# Nanobody design against a Nitrososphaerota response regulator

The target is a response regulator from Nitrososphaerota, possibly a single domain of the protein.

Target sequence: MHIRWIGCLVLSGRLGSRLSNNDRIVSVVDDDIGTATLFHEALRQNIDGVLVFSFTDPVMAFEHFVENKENYALVIADLRMPGLNGLELLKKVKTSNPNVRTILMSAYNFEEDILFLKYMEEGIIDSTIEKPVTMNRLYQRVREELDVH

Starting nanobody, numbered sequentially rather than by an antibody scheme: QVQLVESGGGLVQAGGSLRLSCAASRRISIFFAMAWFRQAPGKEREFVAKIWINSGSTTYGDSVKGRFTISRDKGKNTVYLQMDSLKPEDTAVYYCAASNMRGATGLESHYDYWGQGTQVTVSS

Predicted structure:
């Protein structure tokens, strides 16, 4: 079965599996299914010790986060998404669990985005990645964020 | 694209002063931190100073503490390194760097953007 969704994609190597207390979750949230799929496979294959979940719908991404809050280590969100944009999603995540790491991704120049600057100051965003990004740079940043104590 | 351009390097006598500038092509408020590193011939690149762009808080390498001061001017999108009481061992190429990581330290891998460097030479 080919699975191509618009707005409600959940990608996981362990979809439907029960989580243990030691499982660490990394999620990728990007409304572009091509990007979400690419990052999902790249992270799953190259970052040890994590379960990768990917979403094209930020509302579903937040619902999954709430259900699995204790296992979440990192959320990676694209800035521009319909419904709930990346800034809003990361604010909700960080407010719910301040220990979860947050990465904002965007092809846009952030200089004039007042909300972005505010959330940087408030610690809602732990780091940013500007697109396009090499896969090696993506792995490096993810490893660095997962190693923060 | 982010570009960082250093200036203000040159030749100076020991005990003298120089001020380096790093001009960014974008508003520096989009970075969590900016830093200076240096590399002397035949040595590894070394952390010099870091400034948190929002708070203005600073951190210094042990070898420059008390002699060097990092500062920023958000309005000019520029970071400065005031170097006083210069010694011959301060001779190096000085690099400006900027980080997209809130947890950035003195590790090179924490910095996303780098300038081309400016030469500082301190003569005896």
């Amino acid at each position: 079965m080919h699975i191509r969704w618009i707005g409600c994609l959940v990608l996981s190597g362990r979809l439907g599996s029960r989580l243990s207390n030691n499982d660490r979750i990394v999620s990728v949230v990007d409304d572009d299914i091509g990007t979400a799929t690419l990052f999902h496979e790249a992270l799953r294959q190259n970052i040890d010790g994590v379960l990768v979940f990917s979403f094209t719908d930020p509302v579903m991404a937040f619902e999954h986060f709430v259900e699995n809050k204790e296992n979440y280590a990192l959320v990676i969100a694209d800035l521009r998404m319909p419904g709930l944009n990346g800034l809003e999603l990361l604010k909700k995540v960080k407010t719910s669990n301040p220990n979860v790491r947050t990465i904002l991704m965007s092809a846009y120049n952030f200089e004039e985005d007042i909300l972005f600057l505010k959330y940087m100051e408030e610690g809602i965003i732990d780091s940013t990645i500007e697109k396009p990004v090499t896969m090696n740079r993506l792995y490096q940043r993810v490893r660095e964020e997962l190693d923060v104590h | 694209q982010v570009q960082l351009v250093e200036s203000g390097g040159g030749l100076v006598q020991a005990g003298g002063s120089l001020r380096l500038s790093c001009a960014a092509s974008r508003r520096i408020s989009i970075f969590f931190a900016m830093a200076w590193f240096r590399q002397a011939p035949g040595k590894e690149r070394e952390f010099v100073a870091k400034i948190w762009i929002n708070s203005g808080s600073t951190t210094y390498g042990d070898s420059v503490k008390g002699r060097f001061t990092i500062s920023r001017d958000k309005g000019k999108n520029t970071v400065y390194l005031q170097m006083d009481s210069l010694k011959p061992e301060d001779t190096a190429v000085y690099y400006c760097a900027a980080s997209n990581m809130r947890g950035a330290t003195g590790l090179e891998s924490h910095y996303d953007y780098w300038g081309q460097g400016t030469q500082v030479t301190v003569s005896s």

Every structure and every effect on binding described here is a computed prediction, not a measurement.

## CDR1 and CDR3 across the target's surface

Round 1 puts leucine in place of the binder's Phe32 and tryptophan in place of its Met101, and predicted binding is much weaker. In the starting design, Phe32 in CDR1 rests against the target's Met120, Ile125 and Asp126, while Met101 in CDR3 lies against the target's Ser127 and Glu144. The variant has no reliable placement on the target, so its contacts cannot be read. Leucine may cover the partly hydrophobic patch less well than a flat ring, or tryptophan may not fit where flexible methionine does. The starting sequence remains the working design.

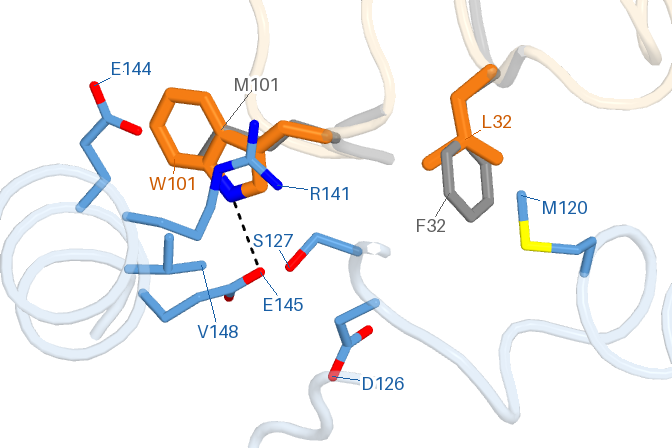
Tryptophan in place of Met101 and leucine in place of Phe32 near the target's Met120, Ser127 and Glu144, with old side chains in gray, new ones in orange and target residues in blue. Only one of the repeated predictions is pictured each time, with dashes for its possible hydrogen bonds; the description keeps to bonds found in a majority of the models.

Round 2 tries lysine in place of the binder's Arg102 and histidine in place of its Tyr113, a pair predicted to be harmless but no improvement. Like arginine, lysine forms a salt bridge and a backbone-to-backbone hydrogen bond with the target's Asp126. It gives up packing against the target's Gly123, but also sits clear of the like charges on the target's Lys94 and Arg101. The shorter histidine only grazes the target's Glu130, to which tyrosine donates a hydrogen bond. That bond may be dispensable, or its loss may be offset by the lysine. Neither mutation is kept.

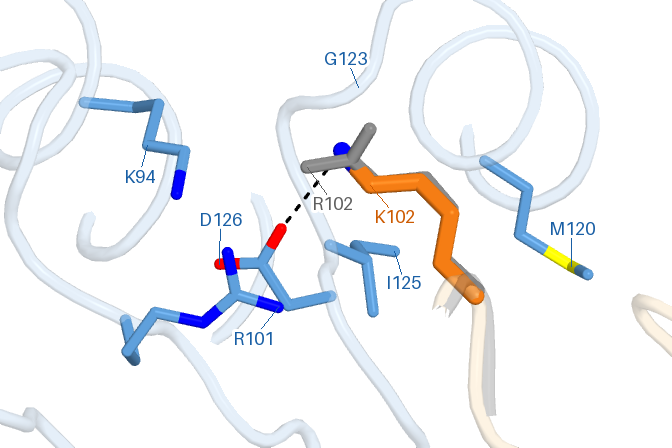
Lysine in place of Arg102, with the target's Asp126, Gly123, Lys94 and Arg101.

With lysine in place of the binder's Arg27 and tyrosine in place of its His110, the round 3 variant is expected to be a weaker binder. Arg27 in CDR1 hydrogen bonds with the target's Glu111, whereas lysine keeps the charge but only packs there. Tyr110 in CDR3 lies against the target's Glu144 as histidine does, and the binder's Met101 gains contact with the target's Glu145. The lost hydrogen bonding could explain the decline, but so could the larger ring at 110. The working design is unchanged.

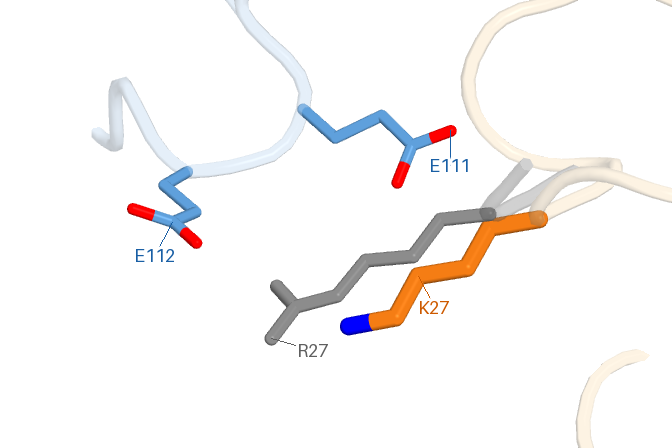
Lysine in place of Arg27, beside the target's Glu111 and Glu112.

## CDR3 along the target's strands and C-terminal helix

Round 4 introduces serine in place of the binder's Gly103 and valine in place of its Asp112, and predicted binding is stronger. Glycine has no lasting contact, while serine hydrogen bonds to the target's Arg101 and touches its Val148. Valine gives up the aspartate's salt bridges to the target's Arg137 and Arg141 and simply packs against Arg137. Meanwhile, the binder's Asn100 gains hydrogen bonds to the target's Arg141 and Thr128 backbone. These new polar contacts may outweigh the lost charge pairing, though neither mutation can be credited alone. Both enter the working design.

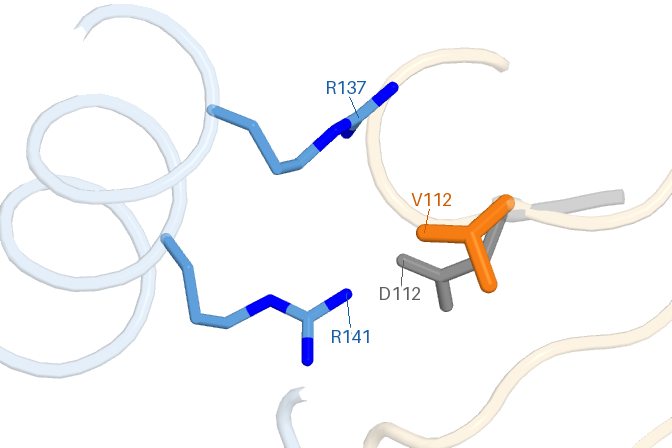
Valine in place of Asp112, next to the target's Arg137 and Arg141.

In round 5, tyrosine in place of the binder's Phe31 and tryptophan in place of its Asn100 are together predicted to be very harmful. Either ring at 31 only brushes the target's Met120. Asn100, however, pairs its backbone with the target's strand at Thr128, and its small amide hydrogen bonds to Thr128 and Arg141. Tryptophan preserves the backbone pairing and spreads over the target's Phe110, Thr128 and Glu130, but loses the side-chain bonds. The added packing seems a poor exchange for them, although the tyrosine may contribute too. Both are dropped.

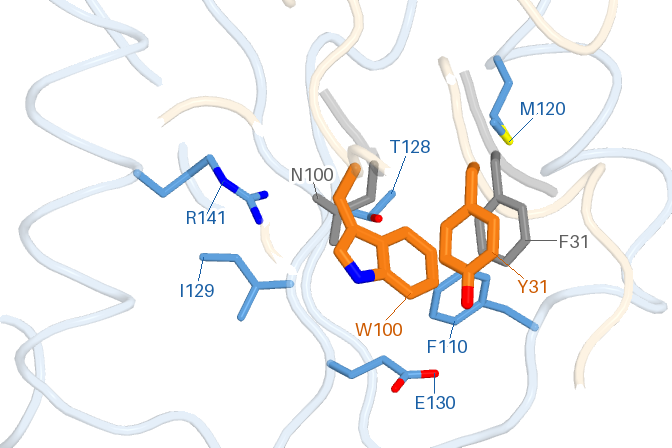
Tryptophan in place of Asn100 and tyrosine in place of Phe31, with the target's Phe110, Met120, Thr128, Glu130 and Arg141.

Round 6 combines tryptophan in place of the binder's Arg102 with asparagine in place of its His110, and the result is expected to be a far weaker binder. The working design touches the target's Asp126 and Glu144 through these positions, but the variant settles into no dependable binding mode. Tryptophan cannot form a salt bridge to Asp126 and is far broader than arginine, which makes it a plausible cause, though this round cannot separate the mutations. Neither is carried forward.

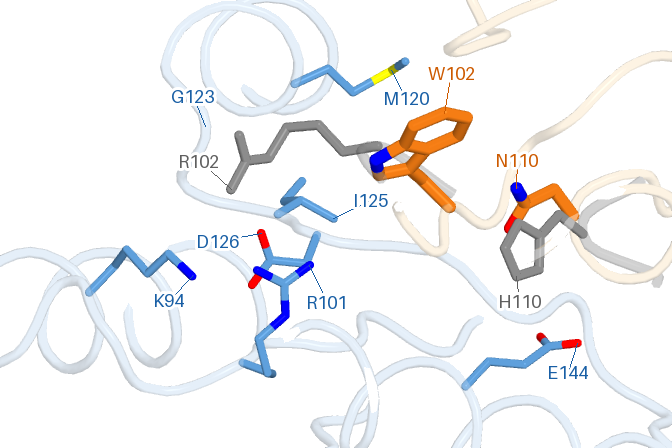
Tryptophan in place of Arg102 and asparagine in place of His110, overlaid on the earlier design's pose near the target's Asp126 and Glu144.

Predicted binding is weaker in round 7, which puts tyrosine in place of both Asn100 and His110 of the binder. Tyr100 keeps the backbone pairing with the target's Thr128 and reaches its Glu130 with a hydrogen bond, but the amide's bonds to Thr128 and Arg141 are gone. Tyr110 again packs against the target's Glu144. Small gains elsewhere, including a backbone hydrogen bond from the binder's Ser109 to the target's Gln140, do not make up the difference. Since tyrosine at 110 also appears in round 3, either position could be responsible. The working design stays as it is.

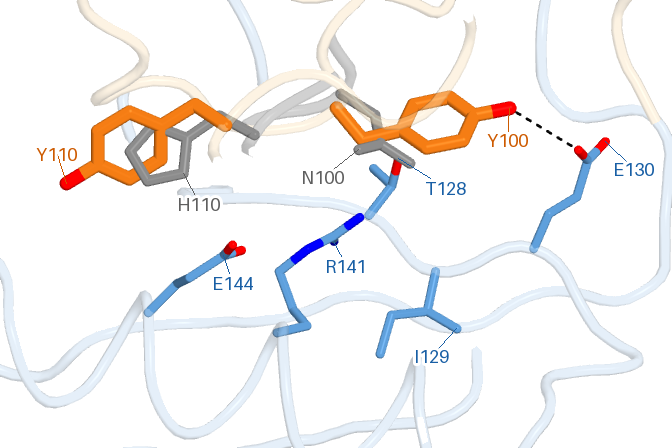
Tyrosine in place of Asn100 and of His110, with the target's Thr128, Glu130, Arg141 and Glu144.

Round 8 tests arginine in place of the binder's Ser103 alone, and predicted binding is essentially unchanged. The serine's hydrogen bond to the target's Arg101 and its contact with Val148 disappear. The new arginine packs against that same Arg101 despite their like charges. Position 103 therefore appears tolerant, and the serine's particular contacts may not be essential. Serine stays.

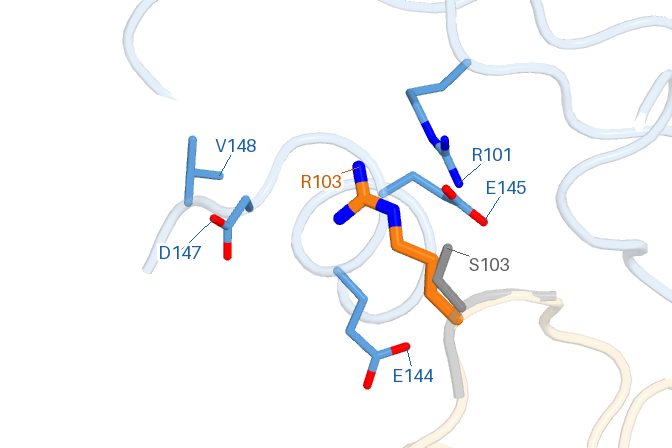
Arginine in place of Ser103, near the target's Arg101, Glu145 and Val148.

Round 9 brings asparagine in place of the binder's Ile30 and leucine in place of its Asn100, which are predicted to be strongly harmful. Asn30 packs against the target's Glu111 much as isoleucine does. Leucine is close to asparagine in size and keeps the backbone pairing with the target's Thr128, but its side chain cannot hydrogen bond. The binder's Ser103 also loses its contacts with the target's Arg101 and Val148. Alongside rounds 5 and 7, this suggests that polarity matters at 100 as well as size, although each test includes a second mutation. The pair is discarded.

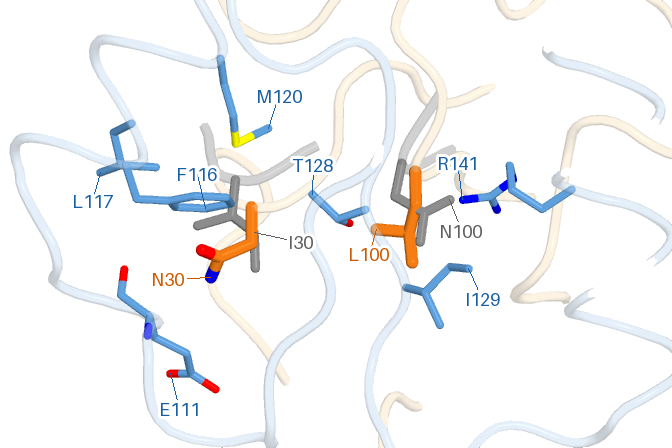
Leucine in place of Asn100 and asparagine in place of Ile30, with the target's Glu111, Thr128 and Arg141.

For round 10, with lysine in place of the binder's Asn100 and leucine in place of its Arg102, predicted binding falls steeply. No trustworthy arrangement of the complex emerges, so the explanation rests on chemistry. Lysine would bring a positive charge near the target's Arg141, and leucine removes the charge that pairs with the target's Asp126. Either could unsettle this stretch of CDR3, and the working design keeps both original residues.

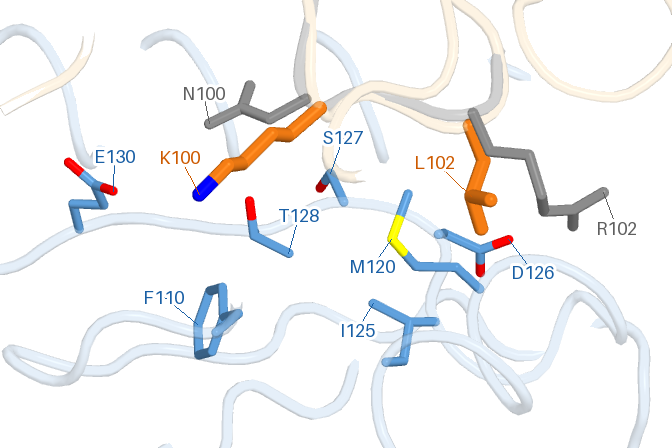
Leucine in place of Arg102 and lysine in place of Asn100, superimposed on the earlier design's pose beside the target's Asp126, Ser127 and Thr128.

## CDR1 near the target's Glu111 and Leu117

Round 11 pairs tryptophan in place of the binder's Ile30 with lysine in place of its Arg102, and is expected to give a weaker binder. Lysine retains the salt bridge and backbone bond to the target's Asp126, though here it stays close to the target's Lys94 and Arg101. Tryptophan leaves the target's Glu111 for Phe116. The binder's Arg26 loses its salt bridge to Glu111, and its Ser103 loses contact with the target's Val148. Because lysine is tolerated in round 2, the likelier cause is the bulky ring disturbing CDR1. Neither mutation is adopted.

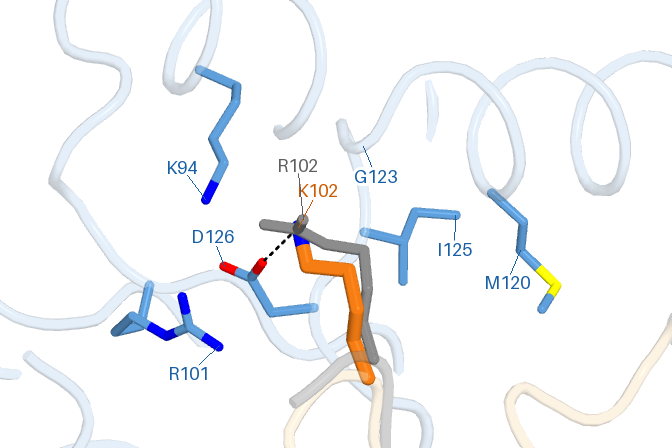
Lysine in place of Arg102, among the target's Lys94, Arg101, Gly123 and Asp126.

Isoleucine in place of the binder's Arg27 and asparagine in place of its Ser109, in round 12, leave predicted binding about where it is. In the working design Arg27 now only skims the target's Glu111 and Leu117, so it probably has little to lose, and isoleucine just reaches Leu117. Asn109 lacks the serine's hydrogen bond to the target's Glu144, and the binder's Ser103 loses its bond to the target's Arg101. These contacts appear expendable in this setting, but with no gain the mutations are set aside.

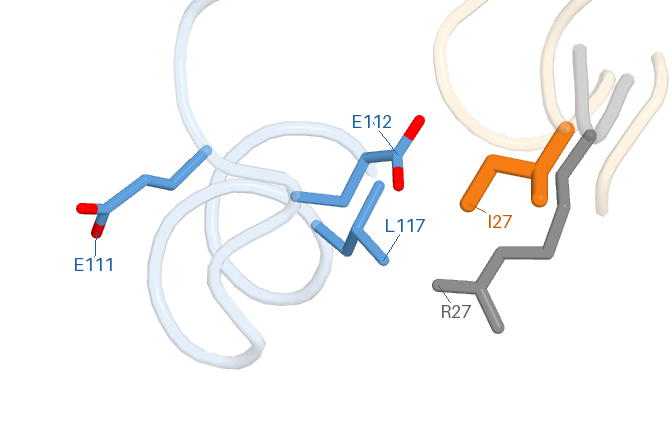
Isoleucine in place of Arg27, near the target's Glu111, Glu112 and Leu117.

Round 13 places leucine alone in place of the binder's Ser29, and it is predicted to be helpful. Both residues make only glancing contact with the target's Leu117 and Met120. Nearby, the binder's Phe32 gains packing against the target's Ile125, while its Met101 loses contact with the target's Ser127. A nonpolar side chain may suit this hydrophobic helix surface or help seat CDR1, but the contacts alone do not explain the gain. Leu29 joins the working design.

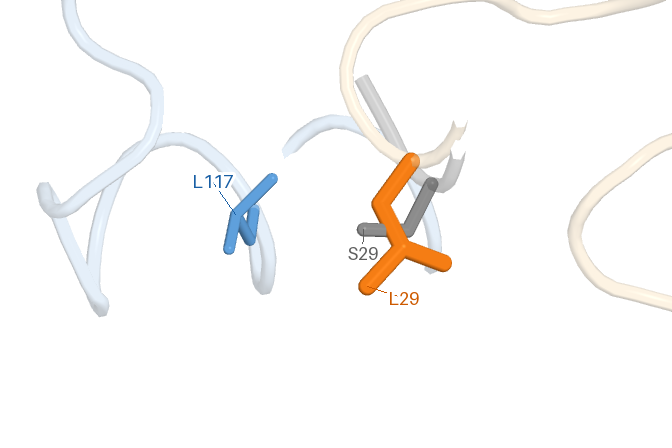
Leucine in place of Ser29, beside the target's Leu117.

## CDR2 and the end of CDR3

Round 14 uses glutamine in place of the binder's Trp52 and aspartate in place of its Val112, and the variant is expected to be a stronger binder. Neither residue at 52, in CDR2, holds a steady contact with the target. The restored aspartate recovers its salt bridges to the target's Arg137 and Arg141. The binder's Asn100 gives up the bonds it gains in round 4, and its Phe32 now touches the target's Ser127. Charge pairing is an attractive explanation, but position 112 changes in opposite directions in two helpful rounds, each time with a partner mutation. Its own contribution is unresolved, and Gln52 may act indirectly. Both mutations are kept.

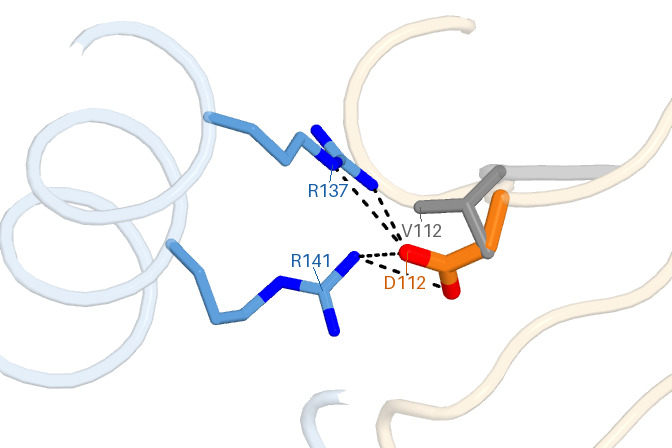
Aspartate in place of Val112, facing the target's Arg137 and Arg141.

In round 15, asparagine in place of the binder's His110 is predicted to be harmless, with no clear benefit. The backbone hydrogen bond to the target's Arg141 persists, and packing against the target's Glu144 becomes a hydrogen bond. This tolerance points to tryptophan at 102 as the likelier problem in round 6, although the surrounding sequence differs. Histidine stays.

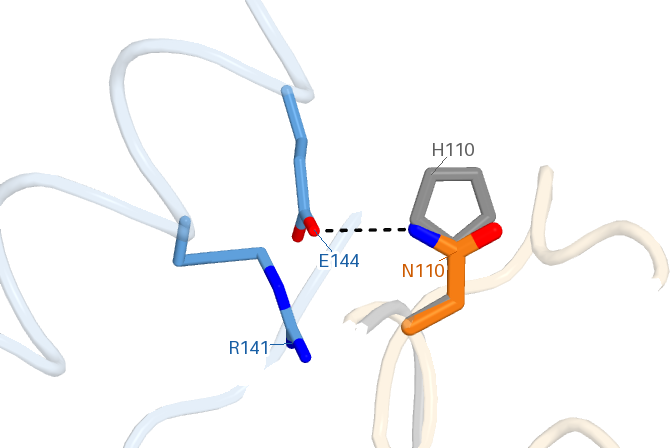
Asparagine in place of His110, with the target's Arg141 and Glu144.

## The resulting complex

The best design overall comes from round 14. It differs from the start by leucine in place of Ser29, glutamine in place of Trp52 and serine in place of Gly103. Its interface is modelled with confidence, and its predicted binding is far stronger than that of the starting nanobody.

Final sequence: QVQLVESGGGLVQAGGSLRLSCAASRRILIFFAMAWFRQAPGKEREFVAKIQINSGSTTYGDSVKGRFTISRDKGKNTVYLQMDSLKPEDTAVYYCAASNMRSATGLESHYDYWGQGTQVTVSS

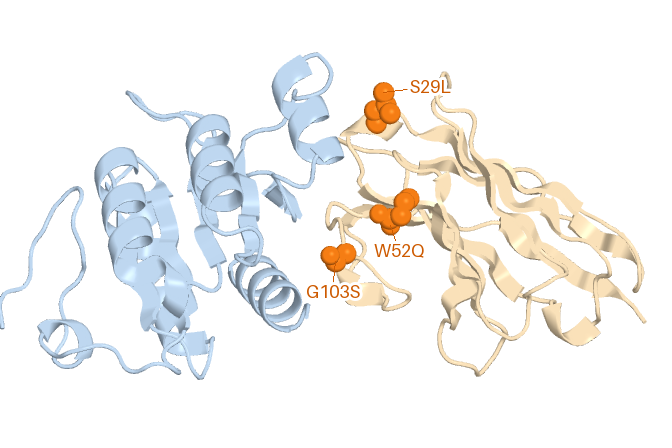
The whole final complex, with the target in pale blue, the binder in pale orange and side chains that differ from the start as orange spheres.

## What the predictions favor against this target

The predictions favor a CDR3 that runs along the target's Asp126 to Thr128, held by backbone hydrogen bonds from binder positions 100 and 102. Position 100 does best with its small, polar asparagine: every variant carrying tryptophan, tyrosine, leucine or lysine there is predicted to bind more weakly. Position 102 appears to need a positive charge for the target's Asp126, preferably the existing arginine, with lysine a possible alternative. Variants with tryptophan or leucine there lose a reliable fit, as does the one changing Phe32 and Met101 together. All of these changes come in pairs, so individual blame remains an inference.

In CDR1, the favored arrangement has Phe32 over the target's Met120 and Ile125, nonpolar Leu29 near the target's Leu117, and Arg26 and Ile30 against the target's Glu111. Leu29 is the only predicted gain traced to a single mutation. Tryptophan and asparagine at 30 occur only in designs expected to be weaker.

Along the target's C-terminal helix, the best design sets Met101 against Arg141 and Glu144, and an acidic residue at 112 against Arg137 and Arg141, although valine is also compatible there. Binder position 110 accepts histidine or asparagine, and position 103 accepts serine or arginine. The predictions give no support to adding large aromatic side chains at binder positions 30, 100, 101, 102 or 110.